The starting design is a 63-residue minibinder that lays three helices against a largely helical surface of a capsular biosynthesis protein from Campylobacter. Every structure described here, and every rise or fall in binding, is an estimate from computation and has not been measured.

Target sequence: MTINQKTAIRINQDFKEKYNQLWRKNCLLRENEKRLEKLKPLEEIFIKVCNTVHNLSWFFYNDLKKQDAYYSYCLKIAFKVYSDGFKSEYQLKKMIKQEIKKDIEIRKQSI

Starting binder: EERLFRILEREFRKAFRRISRETGITAEDFRAAARGDPRLRERVRRLFLRAALVSFRAYVALQ

Predicted complex (target, then binder):
Amino acid sequence: MTINQKTAIRINQDFKEKYNQLWRKNCLLRENEKRLEKLKPLEEIFIKVCNTVHNLSWFFYNDLKKQDAYYSYCLKIAFKVYSDGFKSEYQLKKMIKQEIKKDIEIRKQSI
Amino acid sequence: EERLFRILEREFRKAFRRISRETGITAEDFRAAARGDPRLRERVRRLFLRAALVSFRAYVALQ
Repeated sequence: MTINQKTAIRINQDFKEKYNQLWRKNCLLRENEKRLEKLKPLEEIFIKVCNTVHNLSWFFYNDLKKQDAYYSYCLKIAFKVYSDGFKSEYQLKKMIKQEIKKDIEIRKQSI
Repeated sequence: EERLFRILEREFRKAFRRISRETGITAEDFRAAARGDPRLRERVRRLFLRAALVSFRAYVALQ
């Protein structure tokens, strides 16, 4: 085997190795893109629920002592309604209003 | 499910405090928003939604 033949074999092995590394990296990036695309609709739904809870609960919390407690409460309602699921804007608002009403009754009994 | 909400709430509180510091929204701003100031109401709504998004992403990452 000549020096030129040994050099050509080495160059070809280097390109093949670099190509395999780039291929693996590209596969990981594509898999991450697919995962993010699947998650984006779920994020949008959760944020929609959170926004609706915030808008509907605004007049309920006139006497809140801690902002963290108020927003943790909003998050709790949002998580429950999101987990239960809904099929329409009307159903979403109805479910949230029912959760708010339940909490108001509990607070009246505790105070 | 209760355990999963505790993770979500923990990450939410961290994000809420961090974003409040970065944006300069104070306890007085929250009280003014509660009294009906529309500019401050919008600011605190955005803060809540940003913190909720951060907490949701942290929650999903633990699945």

The binder's first helix sets Phe5, Leu8, Phe12 and Phe16 along a patch formed by target Tyr71, Leu75 and Phe79. Its second helix reaches target Trp58 and Gln67. The third runs from Trp58 past Cys50 and Phe46 to Leu39, with binder Arg57 forming a salt bridge to target Glu43. Each mutant is compared with the parent, the best design up to that point.

The mutant p.Ala52Tyr with p.Phe56Met is expected to hurt greatly. In the parent, Ala52 just grazes target Phe46, Ile47, Cys50 and Leu75, while Phe56 lies against target Leu42, Glu43, Phe46 and Tyr82. The mutant has no reliable modelled placement. Tyrosine may overfill the space at 52, and methionine may be a poor substitute for a flat ring.

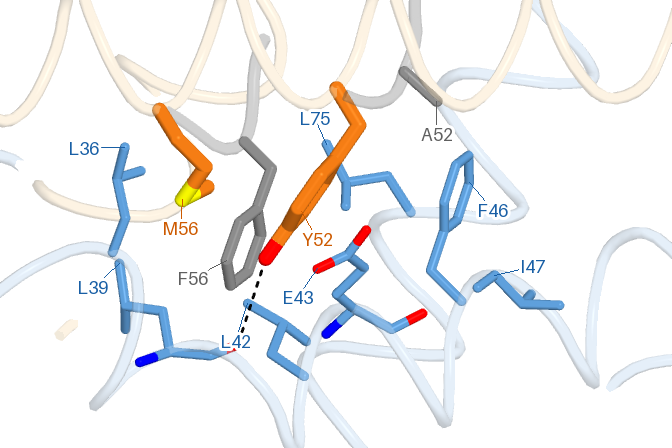
Mutations p.Ala52Tyr and p.Phe56Met near target Phe46, Ile47 and Leu75, with old side chains gray, new ones orange and target residues blue. The close-ups each come from a single predicted structure, whose polar contacts are dashed; the discussion ignores those that don't recur across predictions.

With p.Glu9Leu, p.Leu53Trp and p.Arg57Asn, computed binding drops steeply, and the binder's position becomes uncertain. Leucine cannot keep Glu9's hydrogen bond to target Ser72, and neutral asparagine cannot keep the salt bridge to Glu43. Tryptophan also adds bulk where Leu53 meets target Glu43 and Ile47. Any of these could be responsible.

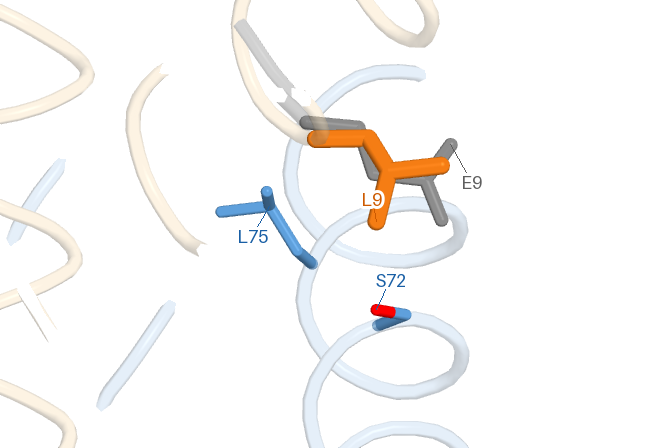
Mutation p.Glu9Leu, overlaid on the parent's pose, beside target Ser72 and Leu75.

Combining p.Ala27Gly, p.Val44Thr and p.Leu49Arg is also expected to hurt badly. The parent's Ala27 hardly reaches target Gln67, but Val44 rests on target Trp58 and Leu49 on Cys50 and Asn51. No dependable pose emerges. Making both hydrophobic contacts more polar is a plausible cause, and glycine may loosen the second helix.

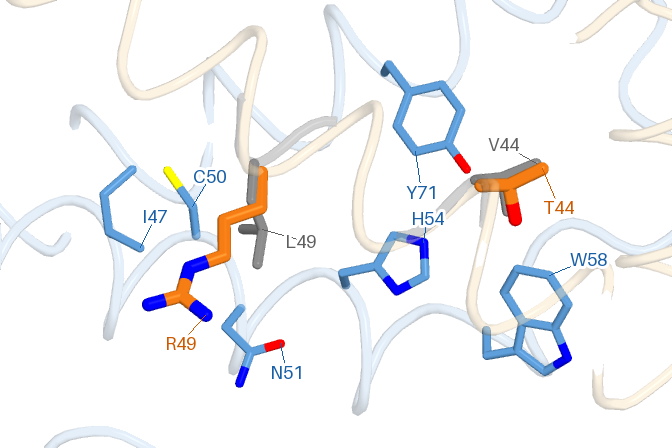
Mutations p.Leu49Arg and p.Val44Thr, overlaid on the parent's pose, near target Cys50, Asn51 and Trp58.

For p.Phe12Lys with p.Ala52Glu, computed binding falls a long way. Phe12 normally covers target Tyr71 and Leu75, and Ala52 faces the same nonpolar stretch. The mutant cannot be placed with confidence, perhaps because charged groups are costly to remove from water in such surroundings.

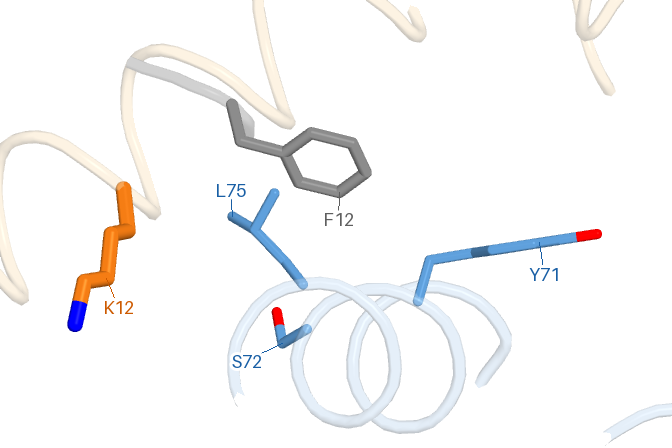
Mutation p.Phe12Lys, overlaid on the parent's pose, by target Tyr71 and Leu75.

The pair p.Phe16His and p.Ala34Val is expected to help. Histidine keeps a ring against target Tyr71 and adds a hydrogen bond to it. On the second helix, valine makes firm contact with target Trp58 and Asn62, which alanine only brushed. Binder Phe30 also gains target Tyr70, although binder Arg13 loses its salt bridge to target Asp68. Either mutation may supply the benefit, and both pass into the new parent.

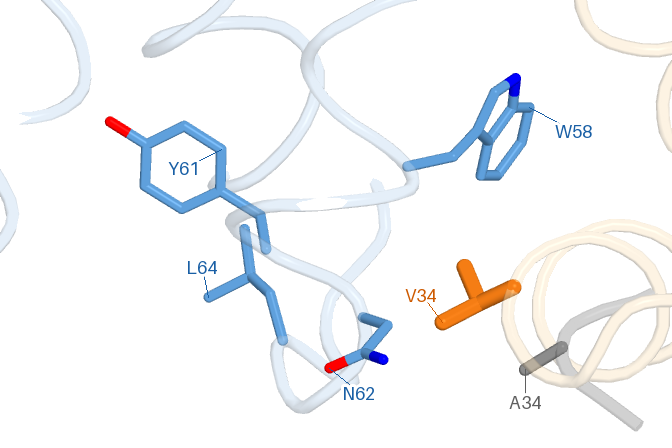
Mutation p.Ala34Val among target Trp58, Tyr61, Asn62 and Leu64.

Computed binding goes down with p.Phe12Leu and p.Arg45Ala, so the parent stands. Leucine still touches target Tyr71 and Leu75, though it offers less surface than a ring. Alanine at 45 lies against target His54 but gives up arginine's hydrogen bond to Asn51. The bond from binder His16 to target Tyr71 also disappears, so the cost may combine looser packing with lost polar contacts.

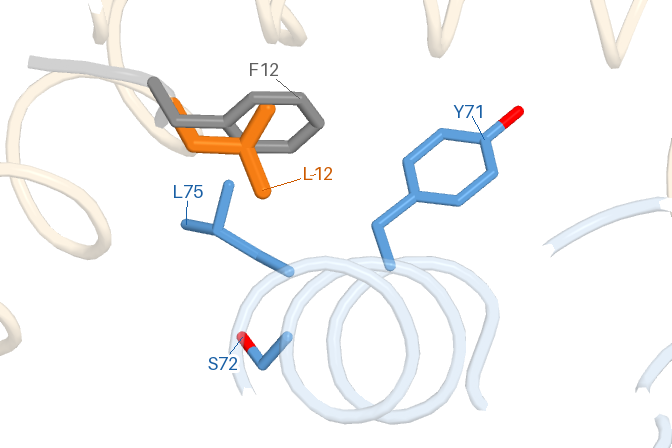
Mutation p.Phe12Leu next to target Tyr71, Ser72 and Leu75.

Together, p.Glu1Tyr, p.Phe12Trp and p.Ala52Val are expected to hurt severely. Tyr1 adds target Ser83 to its contact with Phe79, Trp12 retains target Tyr71 and Leu75, and Val52 extends from target Cys50 to Phe46 and Ile47. Yet binder His16 loses its hydrogen bond and binder Phe56 leaves target Tyr82. The larger side chains may gain local contact by prying their neighbours away.

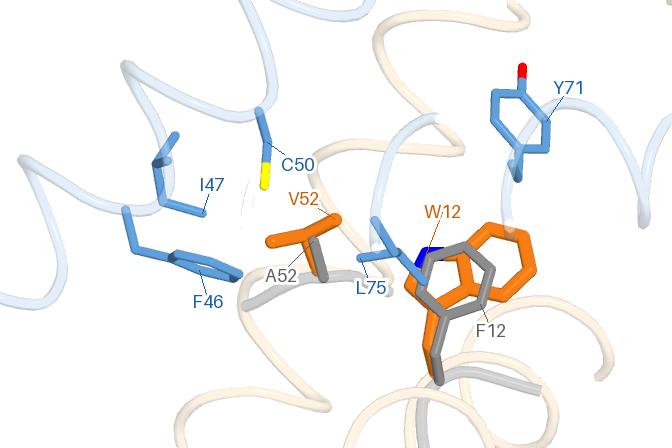
Mutations p.Ala52Val and p.Phe12Trp facing target Phe46, Ile47, Cys50, Tyr71 and Leu75.

The mutant carrying p.Arg13Glu, p.Leu47Val and p.Ala52Ile shows a large fall in computed binding. Binder positions 13 and 47 lose their faint contacts with target Ser72 and Tyr71, respectively. Ile52 presses on target Phe46, Ile47, Cys50 and Leu75, and the binder moves, giving up contacts with target Phe79, Trp58 and Tyr82. This suggests that a branched side chain at 52 acts as a wedge.

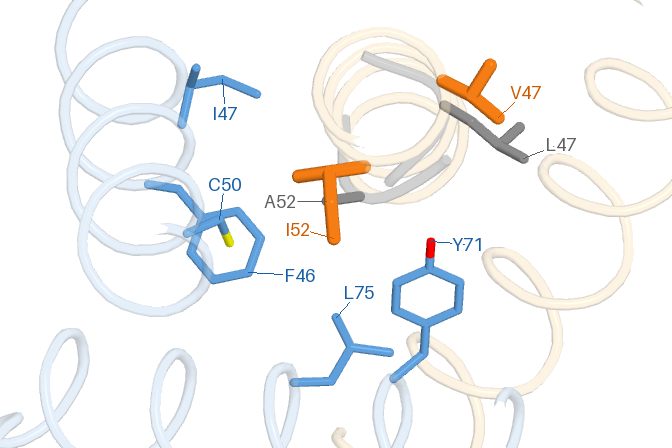
Mutations p.Ala52Ile and p.Leu47Val near target Phe46, Ile47, Cys50 and Tyr71.

Introducing p.Leu40Ala, p.Val60Lys and p.Leu62Gln is expected to hurt considerably. Binder positions 40 and 62 have little or no target contact before or after. Val60 touches target Leu39 and Asn12, bonding to the latter through the backbone, whereas Lys60 lies along target Leu36 and Leu39 and forms a salt bridge with Glu43. The binder shifts, and its Leu8 loses target Phe46 and Phe79. The new ion pair apparently does not make up for the disturbed fit.

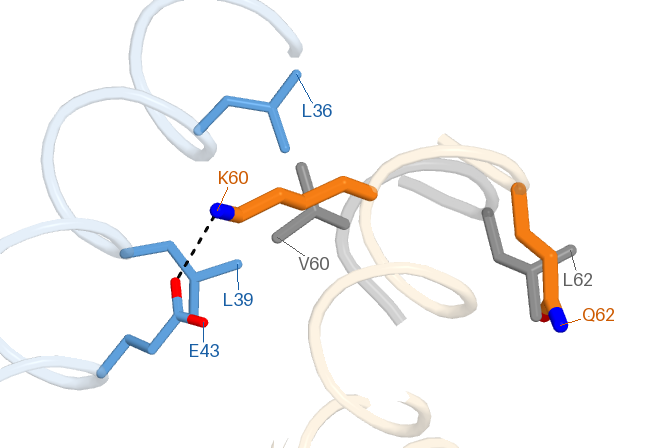
Mutations p.Val60Lys and p.Leu62Gln, with the parent overlaid on the mutant's pose, near target Leu36, Leu39 and Glu43.

Under p.Leu8Trp and p.Ala61Asn, computed binding declines sharply. Tryptophan meets the same target residues as leucine: Phe46, Leu75 and Phe79. Position 61 exchanges a glancing approach to target Asn12 and Lys16 for one to Arg35, and binder Arg13 regains its salt bridge with target Asp68. These contacts do not explain the loss.

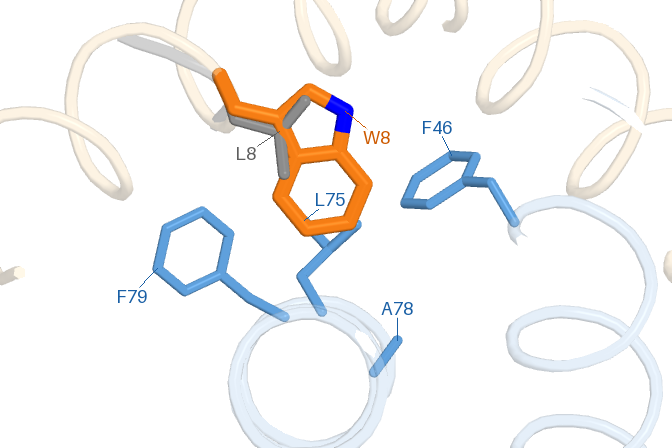
Mutation p.Leu8Trp beside target Phe46, Leu75, Ala78 and Phe79.

With p.Phe30Trp, p.Arg41Tyr and p.Val60Leu, computed binding goes up. Trp30 keeps phenylalanine's contacts with target Gln67, Tyr70 and Tyr71, adds Trp58 and Leu64, and hydrogen-bonds to the Leu64 backbone. Tyr41 stays on target Trp58, as arginine did, while also lying against His54 and hydrogen-bonding to His54 and Asn55. Leu60 keeps target Leu39 but lets go of Asn12. Both new rings pair a broad face with a polar group, which seems to suit this mixed aromatic and polar region. The three mutations are carried forward together, their separate shares unknown.

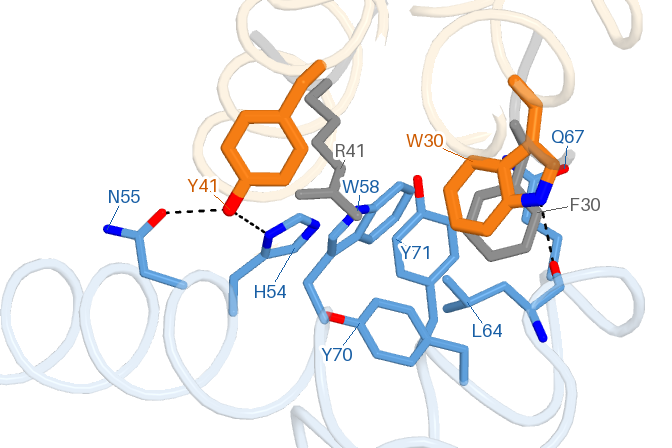
Mutations p.Phe30Trp and p.Arg41Tyr around target His54, Asn55, Trp58, Leu64 and Tyr70.

The combination of p.Leu8Trp, p.Tyr41Val and p.Ala52Asn is expected to hurt substantially. Trp8 adds target Phe46 to its contact with Phe79, but Val41 retains only target Trp58, forfeiting the hydrogen bonds to His54 and Asn55. Asn52 pushes a polar amide against target Phe46 and Cys50. The binder changes position, and its Val34 comes off target Trp58. Lost bonds and crowding probably both contribute.

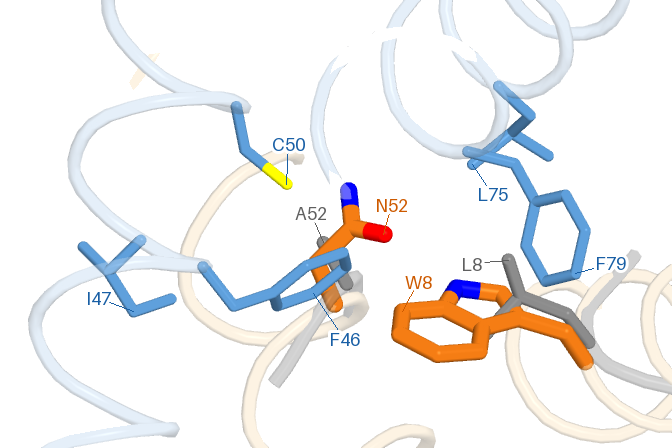
Mutations p.Leu8Trp and p.Ala52Asn near target Phe46, Cys50, Leu75 and Phe79.

Computed binding rises with p.Glu1Ser, p.His16Val and p.Arg45Lys. Serine, like glutamate, only skims target Phe79. Valine remains against target Tyr71 without histidine's hydrogen bond, so that bond appears dispensable. Lysine keeps arginine's contact with target His54 and its bond to Asn51, and bonds to Asn55 as well. Binder Leu8 and Glu9 settle against target Leu75, and the backbone of binder Val44 bonds to target Tyr71. The compact amine may fit well between the asparagines, though its effect is not isolated. This mutant becomes the parent.

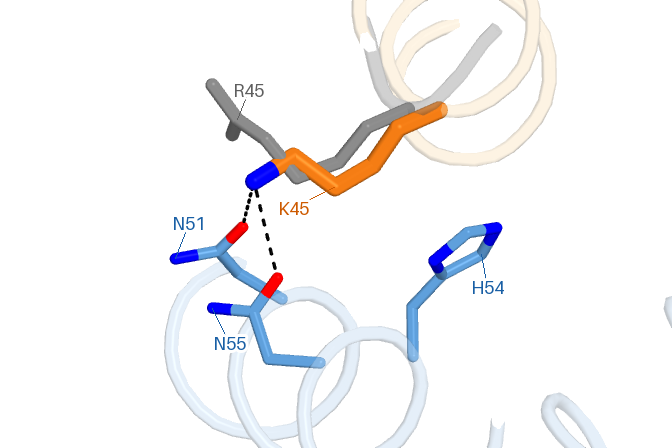
Mutation p.Arg45Lys with target Asn51, His54 and Asn55.

The set p.Phe5Leu, p.Leu8Val and p.Val16Ala is expected to hurt. All three shrink side chains on the first helix. Leu5 keeps target Lys76 but loses Leu75 and Phe79, Val8 still reaches both of those, and Ala16 no longer holds target Tyr71. Binder Glu9 also loses its bond to target Ser72. The helix seems to need more bulk to cover this patch, and the parent is retained.

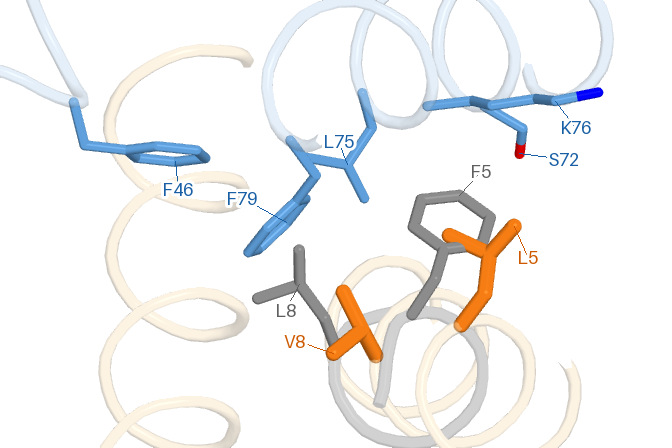
Mutations p.Leu8Val and p.Phe5Leu by target Leu75, Lys76 and Phe79.

Pairing p.Leu53Val with p.Arg57Asn sends computed binding far down, leaving no trustworthy placement. In the parent, both residues lie against target Glu43, with Leu53 also touching Ile47 and Arg57 supplying the opposite charge. Shortening both probably uncovers this part of the target while removing the salt bridge.

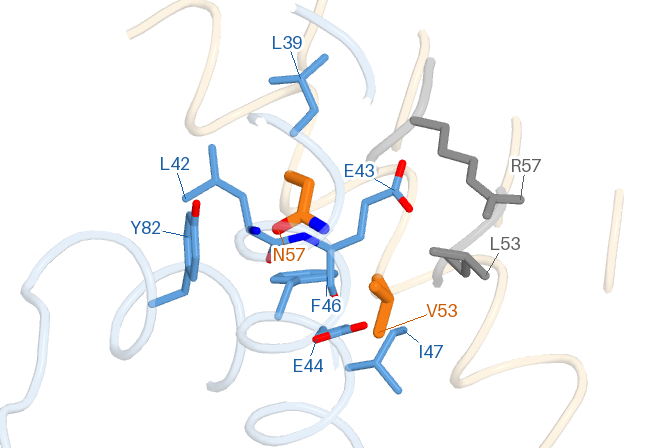
Mutations p.Leu53Val and p.Arg57Asn, overlaid on the parent's pose, near target Glu43 and Ile47.

A heavy loss of computed binding accompanies p.Arg13Ile, p.Phe48Tyr and p.Phe56Gln, and the pose is again unresolved. Arg13 is only marginally in touch with target Ser72, but Phe48 nestles among target Cys50, His54, Tyr71, Cys74 and Leu75. An added hydroxyl may find neither room nor a partner there. Glutamine at 56 also withdraws a ring from target Phe46 and Tyr82.

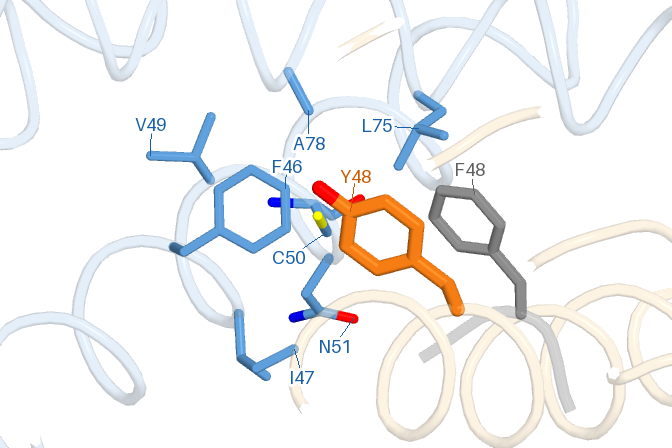
Mutation p.Phe48Tyr, overlaid on the parent's pose, near target Phe46, Cys50 and Leu75.

The mutant p.Val34Trp with p.Arg57Asn is expected to hurt a great deal. Val34 sits against target Trp58 and Leu64, whereas tryptophan meets Tyr61 and Tyr70 in a displaced complex. Asn57 abandons target Glu43 and merely brushes Arg35, and binder Trp30 loses its bond to the target backbone. Excess bulk at one end and a missing salt bridge at the other could each unseat the binder.

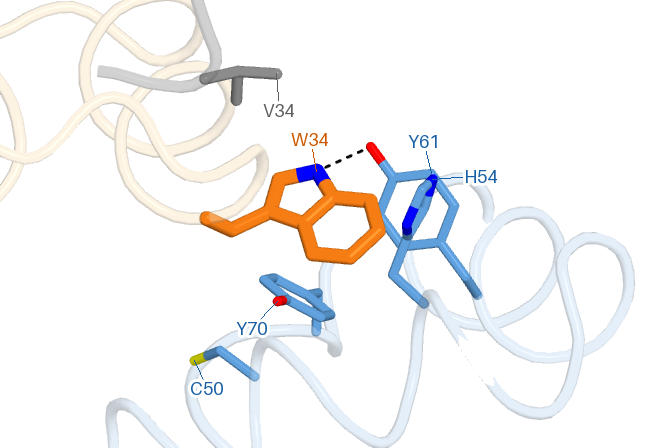
Mutation p.Val34Trp, with the parent overlaid on the mutant's pose, near target His54, Tyr61 and Tyr70.

With p.Arg13His, p.Ala52Leu and p.Phe56Trp, computed binding goes steeply down and no credible pose is found. The parent's Arg13 contributes little contact. Positions 52 and 56, a helical turn apart, both face target Phe46, so enlarging them together may keep the third helix from seating.

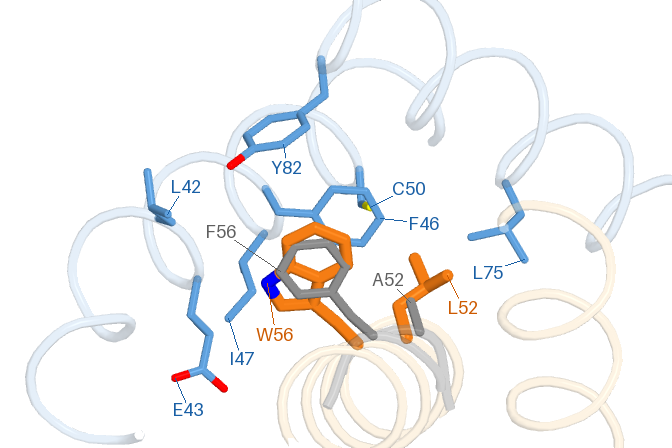
Mutations p.Phe56Trp and p.Ala52Leu near target Leu42, Phe46, Cys50 and Tyr82.

The best design overall carries p.Glu1Ser, p.Phe16Val, p.Phe30Trp, p.Ala34Val, p.Arg41Tyr, p.Arg45Lys and p.Val60Leu. Its interface is predicted with confidence, and its computed binding is far above that of the starting design.

Final binder: SERLFRILEREFRKAVRRISRETGITAEDWRAAVRGDPRLYERVKRLFLRAALVSFRAYLALQ

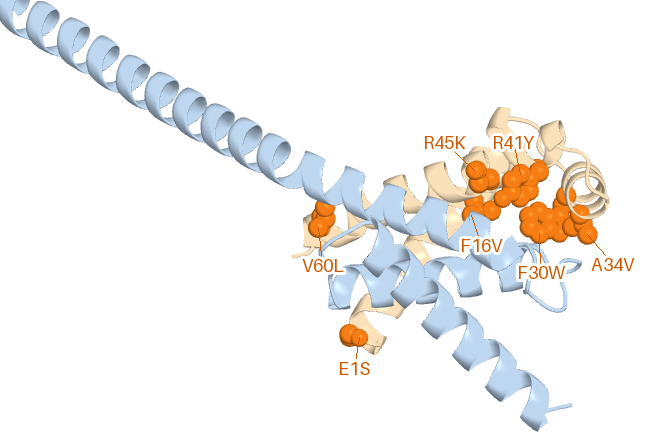
The whole final complex, with the target pale blue, the binder pale orange and side chains that differ from the start shown as orange spheres.

The predictions favor a closely fitted hydrophobic core. Binder Phe5, Leu8, Phe12 and Val16 cover the strip of target Tyr71, Leu75 and Phe79. On the third helix, Phe48 sits by target Cys50 and Cys74, Phe56 by Phe46 and Tyr82, and leucines at 49, 53 and 60 continue the nonpolar face. Around target Trp58, the favored binder residues are a modest valine at 34 and hydrogen-bonding aromatics, Trp30 and Tyr41. The favored polar contacts join binder Lys45 to target Asn51 and Asn55, binder Glu9 to target Ser72, and binder Arg57 to target Glu43.

The predictions also favor keeping alanine at binder position 52, since every mutant with something larger there fares much worse, as does every mutant that replaces Phe56 or puts asparagine at 57. These mutations always come with others, so each verdict is an inference. On the same evidence, the things to avoid are charges in the nonpolar core, wholesale trimming of the first helix, and tryptophan at binder positions 8, 12 or 34.